Target, a response regulatory domain-containing protein from unclassified Elusimicrobiota: MGKKPLRILAIDDNLNCLRVAAKYLTLVGGHLVDVASSGTEGLKKAFELRPDLILLDMIMPDMNGLEVMDGLYTNADTREIPVIVVTGARVSESDYAVLKAKTNFMQLEEKPADFKKLLKTIEIII

Starting antibody Fv, numbered sequentially along each chain: VH: EVQLVESGGGLVKPGGSLKLSCAASGFDFRMYDMSWVRQSPEKRLEWVATISGRGDKTYYPDSVKGRFTISRDNAKNTLYLQMSSLRSDDTAIYYCTRNDFFVPAMDYWGQGTILTVSS VL: DIVVTQSPKFMSTSAGDRVSITCKARQDVERFLNWYQQKPGQSPKLLIYRASSRYTGVPDRFTGSGSGTDFTLTISSVQSEDVADYFCQQYKNPPHTFGAGTKLELK

In silico complex, binder last:
């Protein structure tokens, strides 16, 4: 079965991480990638673009990843969009429990991202 | 400034029908889930219906399912509640509310419109 | 449906007192618990969202706490303008059920 192009929204305040992820997922993965550099921008774009998948960083200054997850989950137009969290920080057991409680939370991945593994994960869970 | 203004309430006999409207302004209406919440004479608050910003998903409690229909017209920035088979226990103040997702709550409420169902 | 039970139903207190209102959900609602204030003749207004976050313009004497099933709204020094009905609401899943309310009066 061939790859299905997905619309992916990457949310991360680190512009270099966004650029690298967007390049790899587009050129190697064949996906359509949009980026947001803040949680607030991410929520607006999740509504506007209706992506097939969100890649979400946990640590951001305006809205952290938990607050973004809450926003996605409480809007009927974004509640079901699958989310993979990609983070370079340890996620506490309590924060992980908050993520797992949401049905659209798919998986936690570490930074620096292994994009080959990430593309494989995307194929399995989407 | 965000404003929600309900209208269309009145006195209706049991079994009757009525359509409520809510005019919205001061925000990008299409982005937000919208709800109707009613308050009984005993001051109890009851969620009545929610519709997604795009209008393609609707939710109702069992108490009104099949009798009430929530809808919206995003070109007119207007929310509606079509009510039928009205009963005396539908008597309440009906509030239009915005379901915010940046602040996961009903962050704005209108002034309400009164429905009285009596014989 | 997630039933939320609010207590007390009625509270009479003196200005400057510390008061607490509790809300218990029958199921785990995480931190999706909101508090609303309704002054006489007015519509409800949001006070606290996500269990403990104060909405814009809410005085810091209002404090929300709890997670899971047990939640508390505390007013650290009651003012005359705090005379109102207070409602909790679970916001995890529809139906977004409300507590029965607490009426706060001054002596």
């Amino acid at each position: 079965m061939g790859k299905k192009p997905l619309r992916i929204l990457a949310i991360d305040d680190n512009l270099n991480c966004l650029r690298v992820a967007a390049k790899y997922l587009t050129l190697v993965g064949g996906h359509l990638v949009d980026v947001a550099s803040s949680g607030t921008e991410g929520l607006k774009k999740a509504f506007e673009l209706r992506p097939d998948l969100i890649l979400l960083d946990m640590i951001m200054p305006d809205m952290n990843g938990l607050e973004v997850m809450d926003g996605l989950y409480t809007n009927a137009d974004t509640r079901e969009i699958p989310v993979i969290v990609v983070t370079g920080a340890r996620v506490s057991e309590s924060d992980y429990a908050v993520l797992k409680a949401k049905t659209n939370f798919m998986q936690l991945e570490e930074k620096p991202a292994d994009f080959k593994k990430l593309l494989k994960t995307i194929e399995i869970i989407i | 400034e965000v404003q929600l203004v309900e209208s269309g309430g009145g006195l209706v006999k049991p079994g009757g029908s009525l359509k409520l409207s809510c005019a919205a302004s001061g925000f990008d209406f299409r982005m937000y889930d919208m709800s109707w919440v009613r308050q009984s004479p005993e001051k109890r608050l009851e969620w009545v219906a929610t519709i997604s910003g795009r209008g393609d998903k609707t939710y109702y409690p069992d108490s009104v399912k099949g009798r009430f229909t929530i809808s919206r017209d995003n070109a007119k920035n207007t929310l509606y509640l079509q009510m039928s088979s009205l009963r005396s226990d539908d008597t309440a103040i009906y509030y239009c509310t915005r379901n915010d997702f940046f602040v996961p709550a009903m962050d704005y409420w209108g002034q309400g419109t009164i429905l009285t169902v009596s014989s | 449906d997630i039933v939320v039970t609010q207590s007390p139903k009625f509270m009479s207190t003196s200005a400057g007192d510390r008061v607490s209102i509790t809300c218990k959900a029958r199921q785990d609602v995480e931190r999706f618990l909101n508090w609303y204030q309704q002054k006489p003749g007015q519509s409800p207004k949001l006070l606290i969202y996500r269990a403990s976050s104060r909405y814009t313009g809410v005085p810091d004497r209002f404090t929300g706490s709890g997670s899971g099933t047990d939640f508390t709204l505390t007013i650290s020094s009651v003012q005359s303008e705090d005379v109102a009905d207070y409602f909790c609401q679970q916001y995890k899943n529809p139906p977004h059920t409300f507590g029965a309310g607490t009426k706060l009066e001054l002596k």

All structures and binding effects here are model predictions, so experiments could tell a different story.

## Mutant 1: heavy-chain Y59R/F101V

Which better describes the heavy-chain Y59R/F101V mutant: a stronger predicted binder than the starting design, or a weaker one?

Result: A much weaker one. In the starting design, heavy-chain F101 in CDR-H3 rests against target L43, G71 and N75, while Y59 in CDR-H2 only grazes target A76. The mutant cannot be placed reliably on the target. Valine may be too small to fill the phenylalanine's space, but the new arginine could also be responsible.

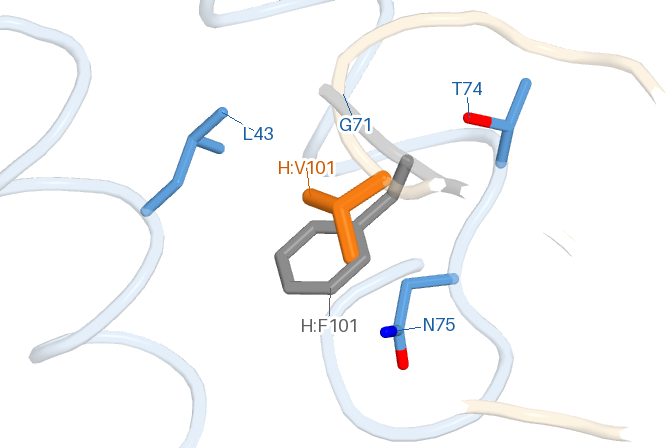
Heavy-chain F101V near target L43, G71, T74 and N75, overlaid on the earlier pose, with the old side chain gray, the new one orange and the target blue. Dashes in these pictures mark polar contacts in a single prediction; a bond that most other predictions lack is treated as absent in the text.

## Mutant 2: heavy-chain R54N, light-chain E30Y

What's the predicted effect of heavy-chain R54N with light-chain E30Y on binding?

Result: Negative, and strongly so. Heavy-chain R54 in CDR-H2 lies against target F47, R50 and D77 and hydrogen-bonds to the F47 backbone. Light-chain E30 in CDR-L1 touches target A101 and forms a salt bridge with K102. Asparagine shortens the first side chain and tyrosine removes the charge of the second. No dependable pose emerges, and either loss could be the cause.

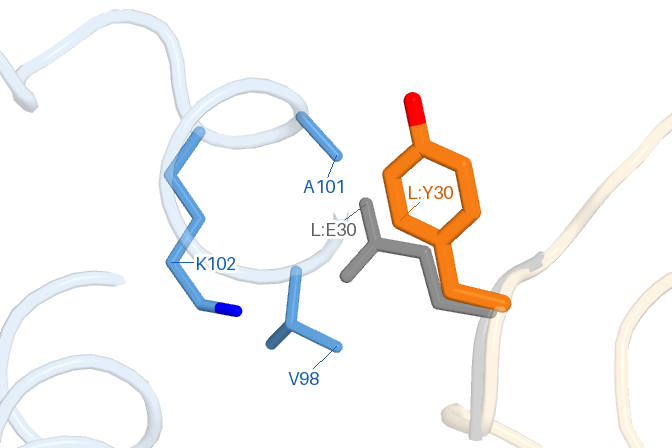
Light-chain E30Y overlaid on the earlier pose, beside target V98, A101 and K102.

## Mutant 3: heavy-chain R54Y, light-chain F32R

Does heavy-chain R54Y with light-chain F32R represent an improvement in predicted binding?

Result: No, a large regression. Heavy-chain Y54 keeps the arginine's packing and hydrogen bonds while removing a positive charge near target R50. In CDR-L1, light-chain R32 trades the phenylalanine's packing on target D70, T74 and K102 for a salt bridge to D70 and a hydrogen bond to T74. The new polar contacts may be poor compensation for the ring, though the two substitutions are not separated.

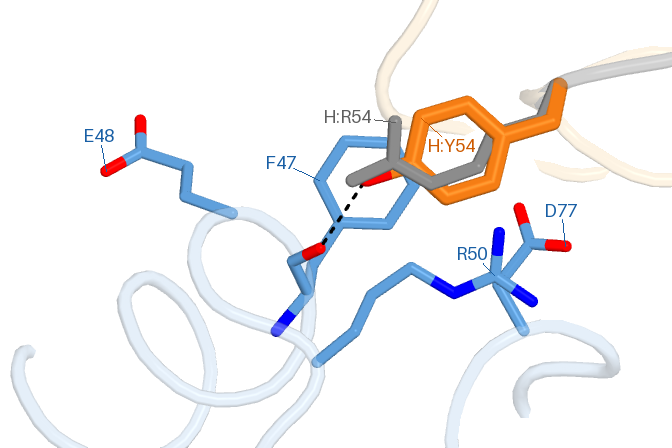
Heavy-chain R54Y with target F47, E48, R50 and D77.

## Mutant 4: heavy-chain F101N

Is heavy-chain F101N expected to improve, impair or maintain binding?

Result: Likely impairs it, severely. This substitution alone leaves the antibody without a credible pose. F101 covers target L43 and G71, on neighboring helices, and glycine's lack of a side chain leaves room for a ring. A small, polar asparagine probably cannot cover that surface.

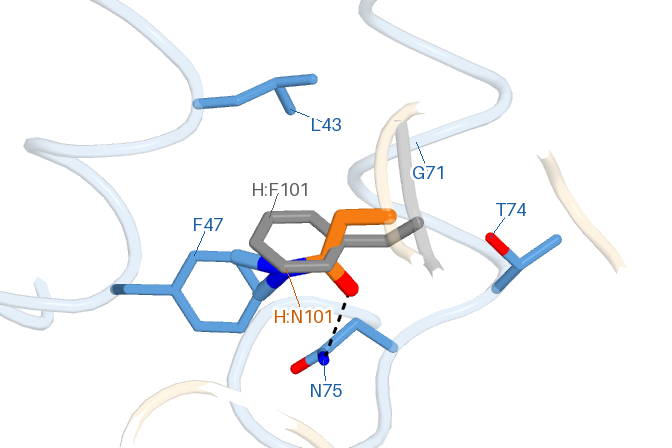
Heavy-chain F101N with target L43, F47, G71, T74 and N75.

## Mutant 5: heavy-chain F102L, light-chain N93S

Is the mutant with heavy-chain F102L and light-chain N93S a stronger predicted binder than the running best, or a weaker one?

Result: A far weaker one. Heavy-chain F102 in CDR-H3 spans T40, L43 and K44 along a target helix, whereas leucine reaches only L43. In CDR-L3, light-chain S93 loses the asparagine's hydrogen bond to target R79. Heavy-chain R54 also lets go of the target F47 backbone. Both replacements are smaller, and their losses may add up.

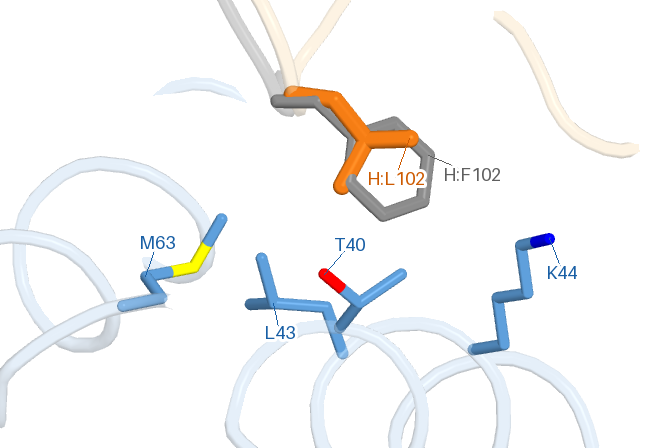
Heavy-chain F102L with target T40, L43, K44 and M63.

## Mutant 6: heavy-chain K57W

What's the modelled effect of heavy-chain K57W on binding?

Result: Sharply negative. Heavy-chain K57 in CDR-H2 hydrogen-bonds to the backbone of A76, in a target loop. With tryptophan, the binding pose becomes uncertain. A rigid, bulky ring probably cannot reproduce the reach of lysine's flexible amine, and it may crowd the loop.

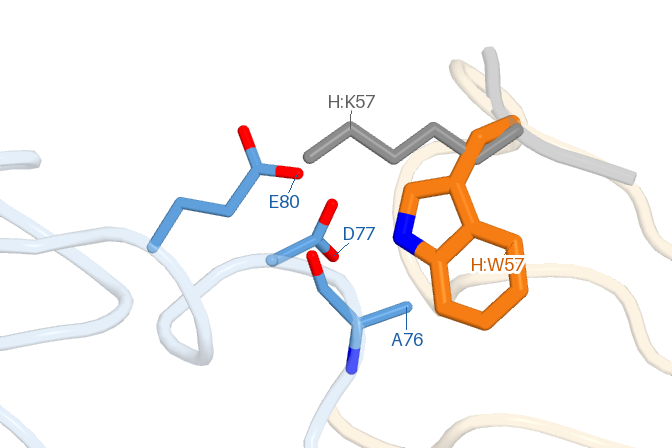
Heavy-chain K57W superimposed on the earlier pose, near target A76, D77 and E80.

## Mutant 7: heavy-chain R54L

Does heavy-chain R54L improve predicted binding?

Result: No; it is about the same. Leucine gives up the packing and hydrogen bond with target F47, but still lies against R50 and D77 and keeps the backbone hydrogen bond to D77. It also removes the like-charge pairing with target R50, which may offset the losses. The running best keeps its arginine.

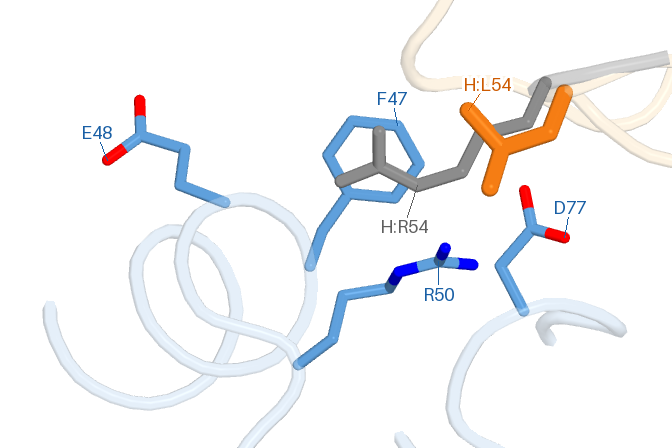
Heavy-chain R54L with target F47, E48, R50 and D77.

## Mutant 8: heavy-chain R54G

Should we expect heavy-chain R54G to improve, impair or maintain binding?

Result: Likely impairs it, by a wide margin. Without a side chain here, the antibody has no convincing placement. Since leucine is tolerated, the problem is probably not the lost charge. More plausibly, glycine removes the packing against target R50 and D77 and loosens CDR-H2.

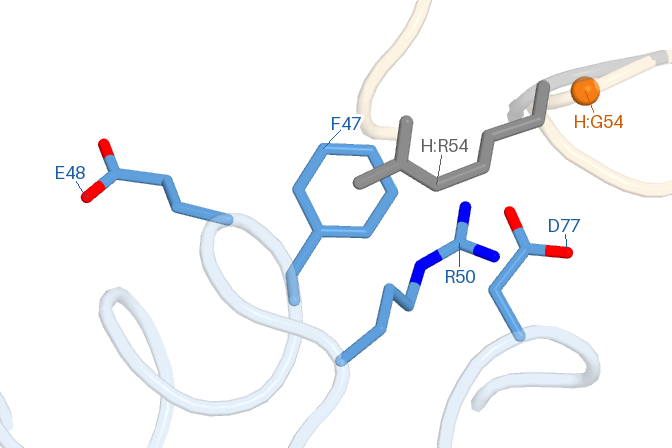
Heavy-chain R54G with target F47, E48, R50 and D77.

## Mutant 9: heavy-chain D56S

Which better describes heavy-chain D56S: a stronger predicted binder than the running best, or a weaker one?

Result: A stronger one. Heavy-chain D56 in CDR-H2 puts a negative charge close to target D77. Serine is neutral and only brushes that residue, so the gain probably comes from relieving repulsion. This mutant becomes the running best.

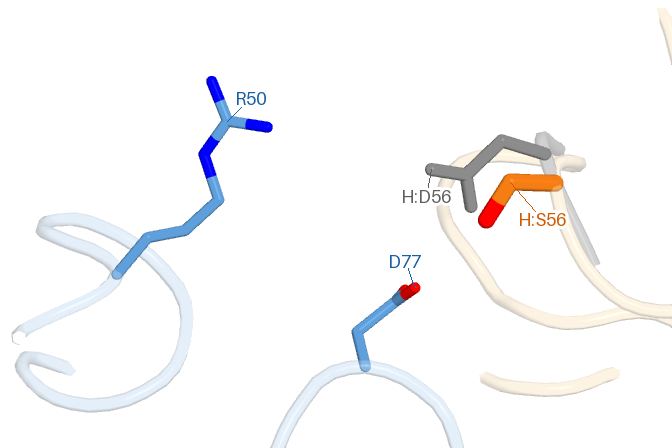
Heavy-chain D56S with target R50 and D77.

## Mutant 10: heavy-chain G53A/F101N

How does heavy-chain G53A/F101N affect predicted binding?

Result: Negatively, and by a lot. In the running best, the backbone of heavy-chain G53 in CDR-H2 hydrogen-bonds to target D77, and F101 covers target L43, G71 and N75. The mutant has no trustworthy pose. F101N does comparable damage alone, so we learn little about alanine at position 53.

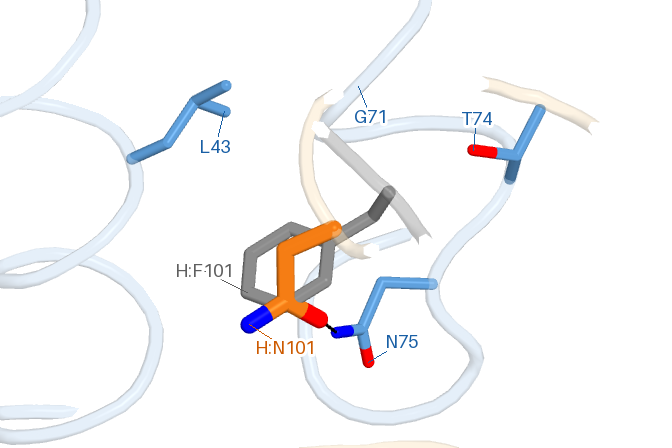
Heavy-chain F101N with target L43, G71, T74 and N75.

## Mutant 11: heavy-chain D100N, light-chain S52T

Is heavy-chain D100N with light-chain S52T a predicted improvement in binding?

Result: Yes, an improvement. Neither heavy-chain position 100 in CDR-H3 nor light-chain position 52 in CDR-L2 touches the target consistently, before or after, so contacts do not explain the gain. Removing a charge next to heavy-chain F101 might matter, but neither substitution is tested alone. Both join D56S in the running best.

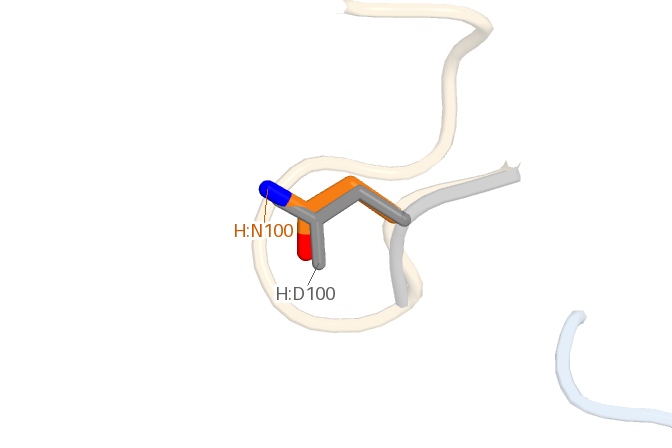
Heavy-chain D100N, with no target residue near enough to draw.

## Mutant 12: heavy-chain V103L, light-chain P94Y

Is heavy-chain V103L with light-chain P94Y expected to improve, impair or maintain binding?

Result: Likely maintains it. Heavy-chain position 103 in CDR-H3 makes no lasting target contact either way. In CDR-L3, light-chain Y94 just reaches target R79, where proline had no stable contact. Light-chain N93 switches its hydrogen bond from target R79 to Y73, and the light-chain K92 backbone also bonds to Y73. The exchange brings no clear net benefit, and neither substitution is kept.

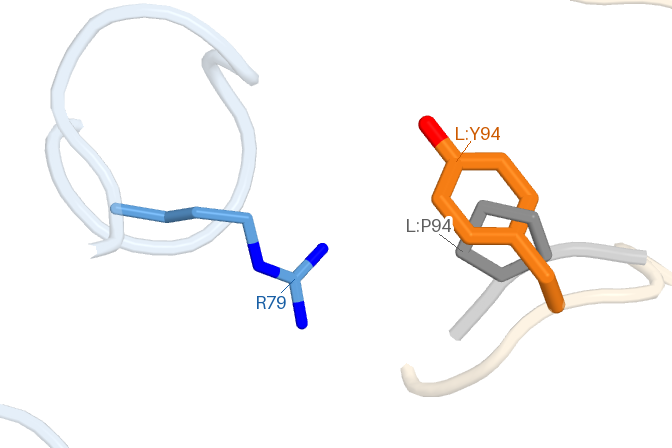
Light-chain P94Y beside target R79.

## Mutant 13: heavy-chain M31F/F101Y

Is heavy-chain M31F/F101Y a stronger predicted binder than the running best, or a weaker one?

Result: A much weaker one. In CDR-H1, heavy-chain F31 still sits against target K44 and F47 but loses the backbone hydrogen bond that M31 makes to N75. Heavy-chain Y101 retains the packing on target L43, G71 and N75. The missing bond could be responsible, as could an added hydroxyl in a snug site.

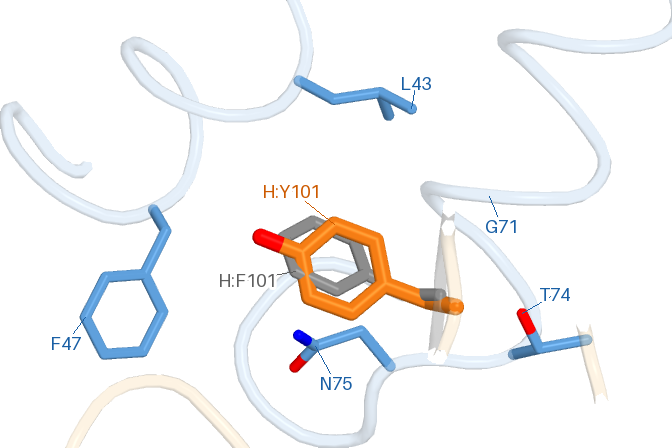
Heavy-chain F101Y with target L43, F47, G71, T74 and N75.

## Mutant 14: heavy-chain Y32F, light-chain P94Y

What's the predicted effect of heavy-chain Y32F with light-chain P94Y on binding?

Result: Positive. Heavy-chain position 32 in CDR-H1 has no persistent target contact with either ring. Light-chain Y94 again skims target R79, and light-chain K92 and N93 again bond to Y73 at the expense of the N93 bond to R79. The same rearrangement gives no gain in mutant 12, so contacts alone do not explain this one. Y32F may help indirectly, or V103L may have masked a benefit of P94Y. Both Y32F and P94Y are carried forward.

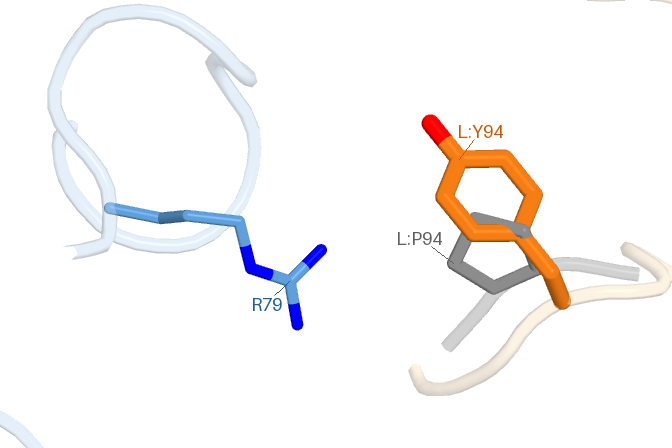
Light-chain P94Y next to target R79.

## What this target wants

The overall best is mutant 14, which carries heavy-chain Y32F/D56S/D100N and light-chain S52T/P94Y. It has a confidently modelled interface and is predicted to bind far better than the starting design.

Its sequence: VH: EVQLVESGGGLVKPGGSLKLSCAASGFDFRMFDMSWVRQSPEKRLEWVATISGRGSKTYYPDSVKGRFTISRDNAKNTLYLQMSSLRSDDTAIYYCTRNNFFVPAMDYWGQGTILTVSS VL: DIVVTQSPKFMSTSAGDRVSITCKARQDVERFLNWYQQKPGQSPKLLIYRATSRYTGVPDRFTGSGSGTDFTLTISSVQSEDVADYFCQQYKNYPHTFGAGTKLELK

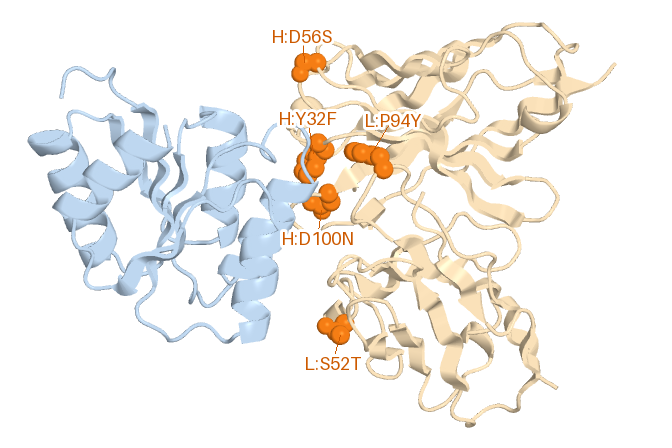
The whole final complex, with the target pale blue, the antibody pale orange and the side chains that differ from the start as orange spheres.

The predictions favor keeping phenylalanine at heavy-chain 101 and 102, over the target helices bearing T40, L43, K44 and G71. The evidence is firmest at 101, where asparagine alone is very damaging.

Around the target's N75–D77 loop, they favor heavy-chain M31 and G53 with their backbone hydrogen bonds, lysine at 57, a substantial side chain such as arginine or leucine at 54, and a neutral serine at 56.

The best design's light chain pairs R50 with target E67 and D70, and E30 with target K102. Its F32 rests on target D70, Y73 and T74, while K92 and N93 hydrogen-bond to Y73. These roles are less certain, since none is tested alone.

On the heavy chain, the predictions argue against a small polar residue at 101, glycine at 54, tryptophan at 57 and a negative charge at 56 facing target D77. The modelled gains come from preserving the core contacts and making changes around their edges.